Q: What is the target, and where does the binder sit?

A: It is a Listeria protein containing a bacterial transcription activator effector binding domain, and the sequence may cover just one domain. The site spans several strands, neighbouring loops and one side of a helix. All structures and binding outcomes here are computed predictions, not measurements.

Q: The target sequence is: MKIHEGSFVLTNVLSLKQTVDNEEWSDIAILLRNHVVTEGIYPVGPVVFEREQVEGEPNMGTYTFYVALNEKVELTEESEYEFDDIIAIPNAIYIRYSDLDGEITEAYNLLEQYALENQLQLAQNFFHVGLDVFGEMWFDIYAPIIGNDKDVDTYDQYE

The starting design, an 82-residue minibinder, is: FSNMSAKELIEALEEMNNEERLKMIKEAIKEYEKDGNLKIFFVLEYLFFYKKDNISEEEIELLAKFIDKYGQEAEEEMRKRQ

Predicted complex (target, then binder):
Amino acid sequence: MKIHEGSFVLTNVLSLKQTVDNEEWSDIAILLRNHVVTEGIYPVGPVVFEREQVEGEPNMGTYTFYVALNEKVELTEESEYEFDDIIAIPNAIYIRYSDLDGEITEAYNLLEQYALENQLQLAQNFFHVGLDVFGEMWFDIYAPIIGNDKDVDTYDQYE
Amino acid sequence: FSNMSAKELIEALEEMNNEERLKMIKEAIKEYEKDGNLKIFFVLEYLFFYKKDNISEEEIELLAKFIDKYGQEAEEEMRKRQ
Repeated sequence: MKIHEGSFVLTNVLSLKQTVDNEEWSDIAILLRNHVVTEGIYPVGPVVFEREQVEGEPNMGTYTFYVALNEKVELTEESEYEFDDIIAIPNAIYIRYSDLDGEITEAYNLLEQYALENQLQLAQNFFHVGLDVFGEMWFDIYAPIIGNDKDVDTYDQYE
Repeated sequence: FSNMSAKELIEALEEMNNEERLKMIKEAIKEYEKDGNLKIFFVLEYLFFYKKDNISEEEIELLAKFIDKYGQEAEEEMRKRQ
């Protein structure tokens, strides 16, 4: 597994945040994609997700699933979904992971080790791009760069 | 293309120069049009949406037309296989 630098942008993004069993997240991703089809509105590209560990519950994760749509939608006030015009990750490191490569935590460790060696500050949550629809599971795992220890400005006025 | 994984196809396309990649994208489109291979559709869609900075403007235009033509059909077929 090699580490790359890159970015991605999603437009017309529908998202859903749910706390689920870590073994069930892919079922929710599939249901989200299937649910958003209406006349003239459909998902474009794979589902993207972030994950947070639930404190005290090692089997559970809080997942935020993102689906880009072909156009903007309006949500009701009671909707469990959120909508954003754009979600951008302008600067990240990423690694391509497959379930044939071993445990996904190895991919996370490589990203964190690369960041340490290169003095990068990563966001707490990573974006997983890709979904198993062809009998294999793989992701590009994007770790957003939020800072660089060498580039921290200590003398300028700061907002 | 049928004997390569989606990951292998994407990695191969990312390592090609612009001339080689354009040729391979055209061959991939022809193969999709021939047999509806959803793996090929996914690879090309992924390249277009997530690797746009790594491909030429000509490739972007070609992929945009391909996705516009086949996107809804491919999406419907992918749902049937879930």

The binder's terminal Gln82 rests against target Ile30 and hydrogen-bonds to Asn34. Is p.Gln82Ile bad news for binding?

A: Yes, predicted binding is weaker, with no reliable placement on the target. Isoleucine's side chain cannot hydrogen-bond, which may be why. The start remains the working design.

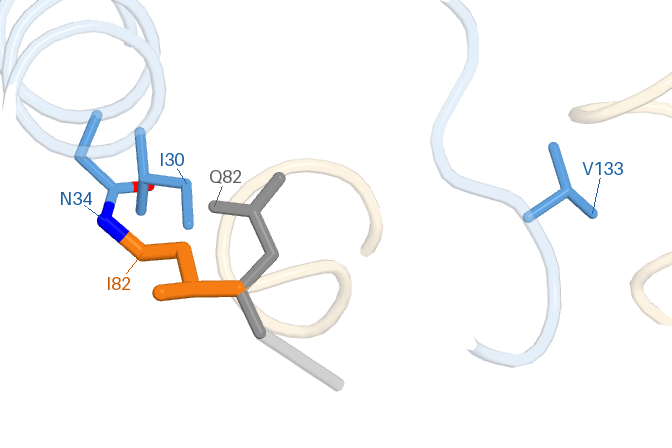
The p.Gln82Ile edit, with the old side chain gray, the new one orange, and target Ile30, Asn34 and Val133 blue. Each close-up shows one of several predicted models, with close polar atoms joined by dashes; only those that persist from model to model count as bonds in the text.

Q: Binder Lys7 touches target Arg96 and pairs with Asp101, while binder Glu75 pairs with target Arg33 and touches Pro43. With p.Lys7Val and p.Glu75Asp, which way would binding move?

A: Probably nowhere; the prediction stays about flat, and neither is kept. Val7 meets target Trp138, Asp75 retains the salt bridge, and binder Lys39 gains one with target Glu136, perhaps offsetting the losses.

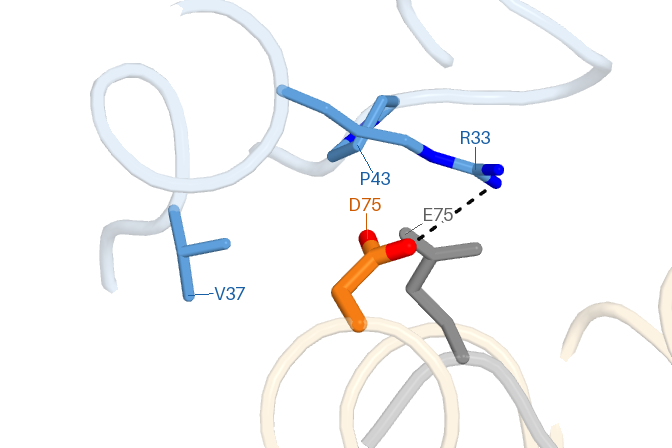
The p.Glu75Asp edit beside target Arg33, Val37 and Pro43.

Q: Binder Phe49 lies against target Val44 and Gly45. What happens with p.Phe49Tyr plus p.Gln82Leu at the hydrogen-bonded terminus?

A: Predicted binding decreases, and the pose is uncertain. Losing the glutamine may contribute, but the edits cannot be separated.

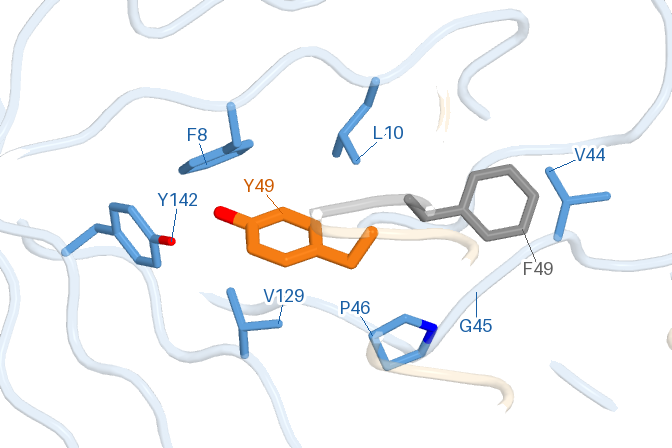
The p.Phe49Tyr edit near target Val44, Gly45 and Pro46.

Q: Binder Glu14 and Glu75 form salt bridges with target Arg96 and Arg33, respectively. With p.Glu14Lys and p.Glu75Met, does the binder hold on differently?

A: Yes, it is predicted to lose hold, leaving no dependable contacts. Both acids are gone, and Lys14 might repel target Arg96.

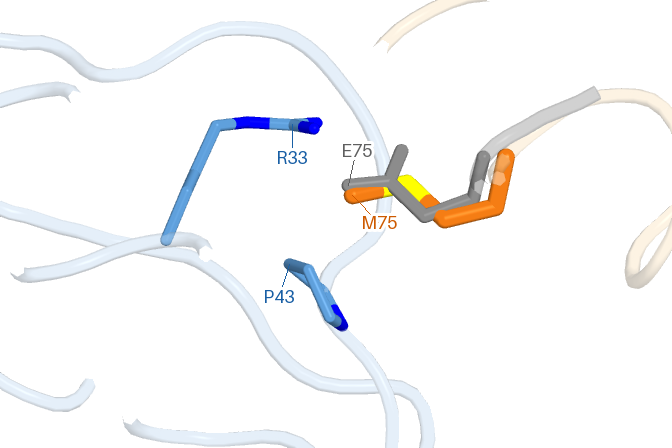
The p.Glu75Met edit, overlaid on the earlier pose, with target Arg33 and Pro43.

Q: Binder Ser5 grazes target Glu136, and binder Phe42 has no consistent partner. Would p.Ser5Arg with p.Phe42Ile loosen the hold?

A: Yes, the modelled hold loosens, and no clear pose emerges. The old contacts do not explain this.

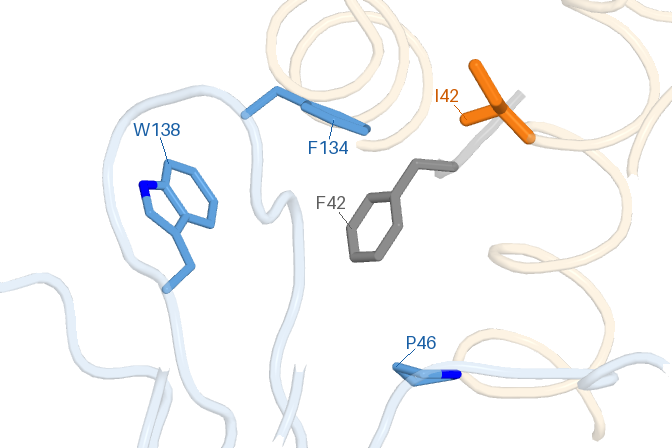
The p.Phe42Ile edit with target Pro46, Phe134 and Trp138.

Q: Binder Lys51 hydrogen-bonds to target Tyr94 and pairs with Asp140, close to the similarly charged Arg96. What would you expect from p.Lys51Arg?

A: Expect roughly unchanged binding, so lysine stays. Arginine adds a hydrogen bond to target Tyr142 and packing against Tyr94, but the unchanged charge may matter more.

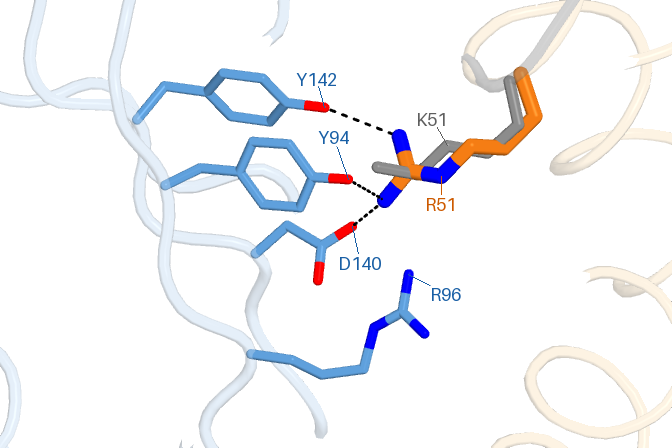
The p.Lys51Arg edit among target Tyr94, Arg96, Asp140 and Tyr142.

Q: Binder Ile10 touches target Trp138, and binder Glu75 still pairs with target Arg33. Are p.Ile10Leu and p.Glu75His bad news?

A: No, predicted binding improves, and both enter the working design. Leu10 stays against target Trp138, while His75 gives up the salt bridge and lies on target Val37 and Pro43. Binder Lys7 gains a backbone hydrogen bond to target Glu136, and binder Glu11 a salt bridge with target Arg96. A closer overall fit may be responsible, through either edit.

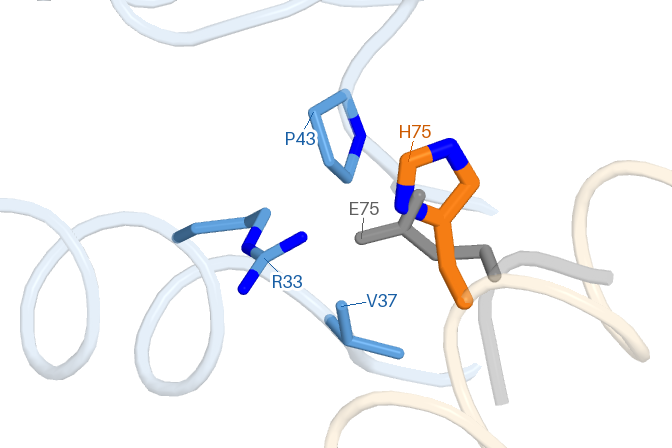
The p.Glu75His edit beside target Arg33, Val37 and Pro43.

Q: Binder Lys7 now contacts target Arg96, Glu136 and Trp138, and binder Gln82 hydrogen-bonds to target Arg33. Where would p.Lys7Leu with p.Gln82Phe move binding?

A: Sharply downward in the prediction, with no trustworthy pose. Both replace polar groups with hydrocarbon, which may suit the nearby target arginines poorly.

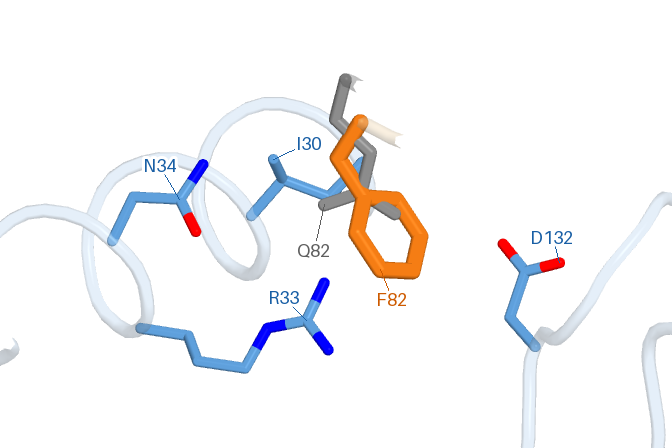
The p.Gln82Phe edit, overlaid on the earlier pose, with target Ile30, Arg33, Asn34 and Asp132.

Q: What happens with p.Gln82Ile alone in this design, where the glutamine meets target Ile30 and Arg33?

A: Predicted binding falls steeply, and the placement is unresolved. As in the first round, the glutamine's hydrogen-bonding amide seems to matter.

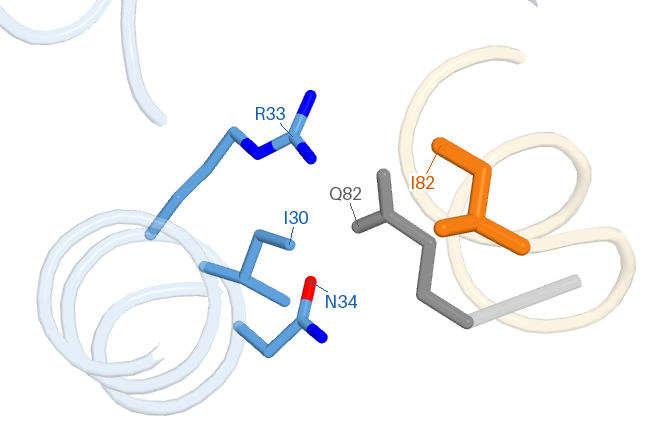
The p.Gln82Ile edit, overlaid on the earlier pose, with target Ile30, Arg33 and Asn34.

Q: Binder Leu10 and Phe42 now touch target Trp138 and Val133, respectively. Do p.Leu10Pro and p.Phe42Asn change the hold?

A: Yes, the computed hold is far weaker, without a settled pose. Proline could disrupt the binder's first helix, and polar asparagine is probably a poor partner for valine.

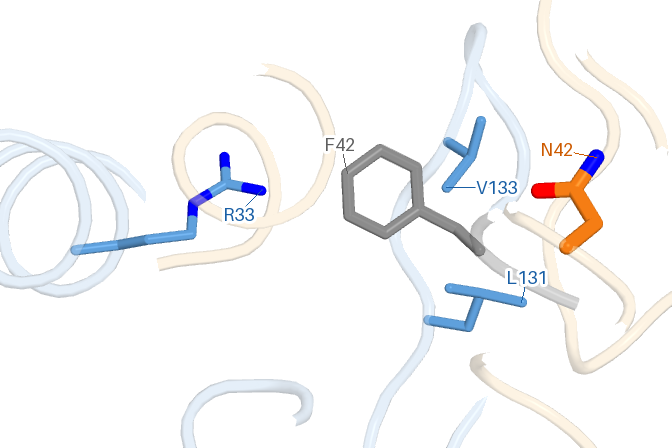
The p.Phe42Asn edit, overlaid on the earlier pose, with target Arg33, Leu131 and Val133.

Q: Binder Tyr50 sits among target Phe8, Leu10, Pro46 and Val129. Binder Arg79 touches target Asn34 and Val37 and hydrogen-bonds to their backbone. Would p.Tyr50Met with p.Arg79Lys loosen the hold?

A: No, the predicted hold tightens greatly, and both are kept. Met50 contacts target Phe8, Pro46, Val129 and Tyr142, while Lys79 preserves the arginine's contacts. Binder Asp53 also gains a hydrogen bond to target Ser7. Flexible methionine may fit this hydrophobic patch better than a rigid ring, though the round does not isolate it.

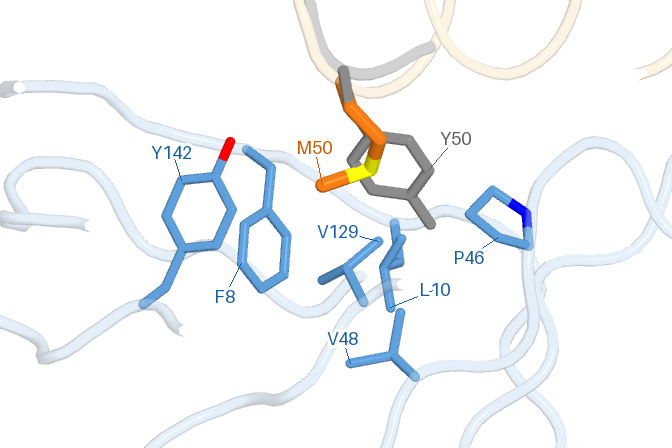
The p.Tyr50Met edit among target Phe8, Leu10, Pro46, Val48, Val129 and Tyr142.

Q: What would you expect from p.Phe49Ala, which removes the ring lying on target Val44 and Gly45?

A: Expect stronger binding; it joins the working design. Ala49 only brushes that loop, but binder Phe48 and Ile67 now reach target Val44, and binder Arg81 reaches target Phe134. Removing bulk plausibly lets other residues settle closer.

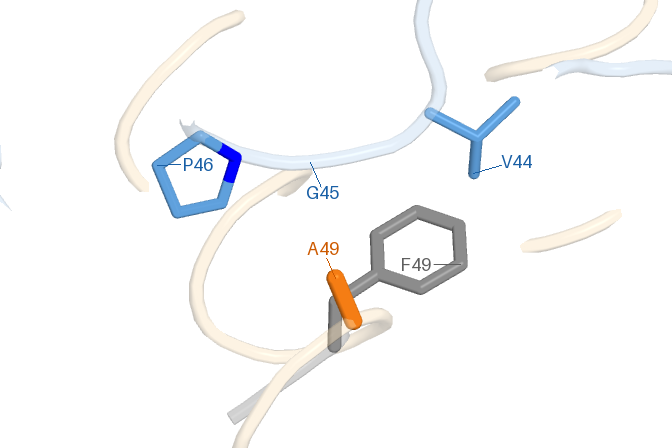
The p.Phe49Ala edit beside target Val44, Gly45 and Pro46.

Q: Binder Glu45 lies along target Val44 and Gly45, hydrogen-bonding to the glycine's backbone. Is p.Glu45Trp bad news?

A: Yes, modelled binding weakens. Tryptophan covers target Pro43 through Pro46 and bonds to the Pro43 backbone, but the contacts just gained by binder Phe48, Ile67 and Arg81 disappear. The large ring may prop the surfaces apart.

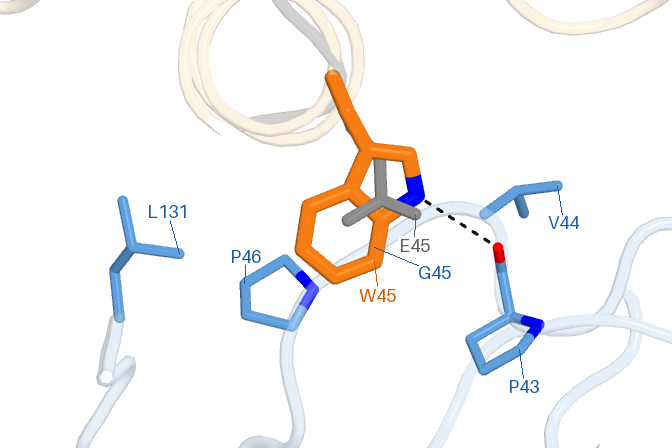
The p.Glu45Trp edit with target Pro43 through Pro46 and Leu131.

Q: Binder Ala6 hydrogen-bonds through its backbone to target Glu136, and binder Gly71 skims target Tyr42. Which way would p.Ala6Asp with p.Gly71Ile move binding?

A: Far downward, by prediction, with no credible pose. Aspartate could repel target Glu136, and isoleucine may not fit where glycine does.

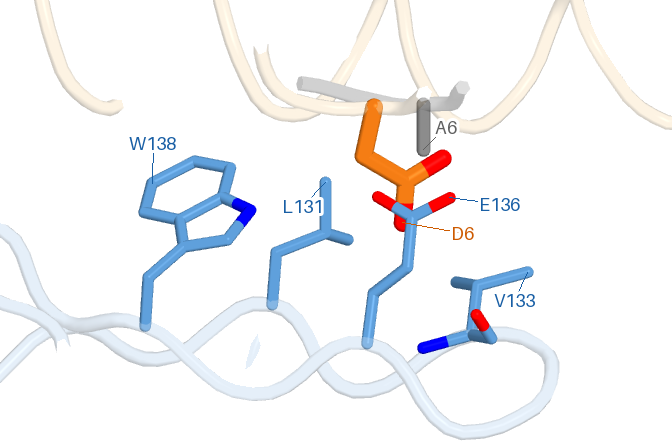
The p.Ala6Asp edit, overlaid on the earlier pose, with target Leu131, Val133, Glu136 and Trp138.

Q: Binder Lys39 scarcely reaches target Val133 and Phe134, and binder Ala49 sits lightly by target Val44 and Gly45. What happens with p.Lys39Tyr and p.Ala49Tyr?

A: Predicted binding drops greatly. Each tyrosine packs against those neighbours, yet binder Glu45, Phe48 and Ile67 all lose target Val44. That fits crowding at position 49, although Tyr39 may contribute.

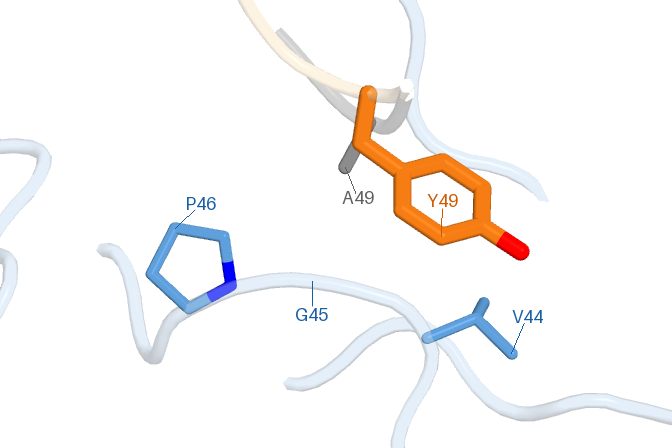
The p.Ala49Tyr edit beside target Val44, Gly45 and Pro46.

Q: Binder Glu11 pairs with target Arg96, and binder Met50 occupies the hydrophobic patch. Do p.Glu11Asp and p.Met50Tyr alter the hold?

A: Yes, the predicted hold weakens. Asp11 keeps the salt bridge, while Tyr50 bonds to the backbone of target Pro46 but loses Tyr142. The ring may fit less well, though the shorter acid could also matter.

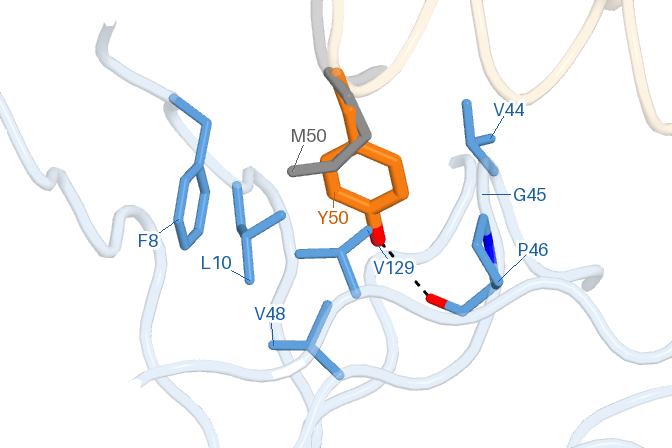
The p.Met50Tyr edit among target Phe8, Leu10, Pro46, Val48 and Val129.

Q: Binder Leu10 and Leu38 rest on target Trp138 and Phe134, respectively. Would p.Leu10Met with p.Leu38Gln loosen things?

A: No, the modelled hold is about the same, and the leucines stay. Both replacements keep their aromatic partners, suggesting some tolerance for similarly sized side chains.

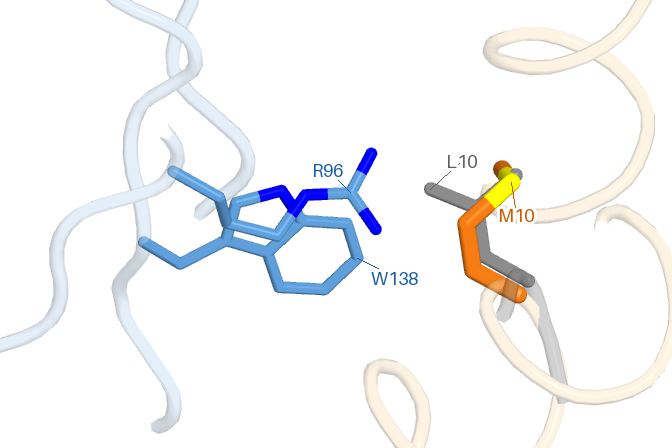
The p.Leu10Met edit beside target Arg96 and Trp138.

Q: Binder His75 touches target Val37, Tyr42 and Pro43, bonding to the proline's backbone. What would you expect from p.His75Phe together with p.Met50Tyr in the hydrophobic patch?

A: Expect much weaker binding. Phe75 touches target Asn34, Tyr42 and Pro43 without that bond, and Tyr50 again misses target Tyr142. Binder Lys51 and Gln72 lose hydrogen bonds too. These polar losses may explain the drop, but neither edit is isolated.

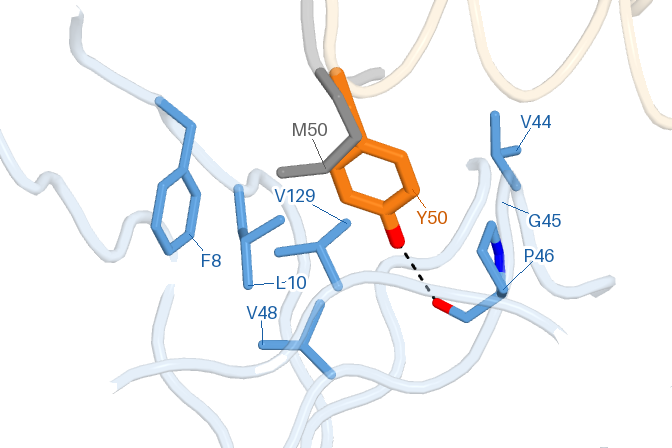
The p.Met50Tyr edit with target Leu10, Gly45, Pro46, Val48 and Val129.

Q: Which design ranks highest overall?

A: The one carrying p.Ile10Leu, p.Phe49Ala, p.Tyr50Met, p.Glu75His and p.Arg79Lys. It has a confidently modelled interface and is predicted to bind far better than the start.

Its sequence is: FSNMSAKELLEALEEMNNEERLKMIKEAIKEYEKDGNLKIFFVLEYLFAMKKDNISEEEIELLAKFIDKYGQEAHEEMKKRQ

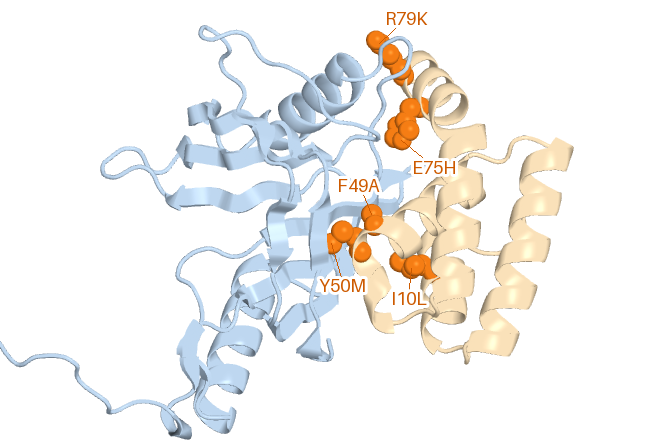
The whole final complex, with the target pale blue, the binder pale orange and side chains that differ from the start as orange spheres.

Q: What does this target want from a binder?

A: In the binder's third helix, the predictions favor flexible, hydrophobic Met50 against the target's Phe8 patch. They also favor small Ala49, which seems to let binder Phe48 and Ile67 join Glu45 on target Val44. Binder Tyr46 and Lys51 supply polar links to target Asp140.

In the first helix, they favor leucine or methionine at 10 against target Trp138, with acids at 11 and 14 facing target Arg96. Toward the binder's end, they favor side chains that both pack and hydrogen-bond: Gln72, His75, Lys79 and Gln82.

Single edits argue against isoleucine at binder position 82, tryptophan at 45 and phenylalanine at 49. Paired edits also cast doubt on tyrosine at 50, proline at 10 and charges matching nearby target residues. Extra contacts from a bigger side chain tend not to help predicted binding when other residues lose theirs.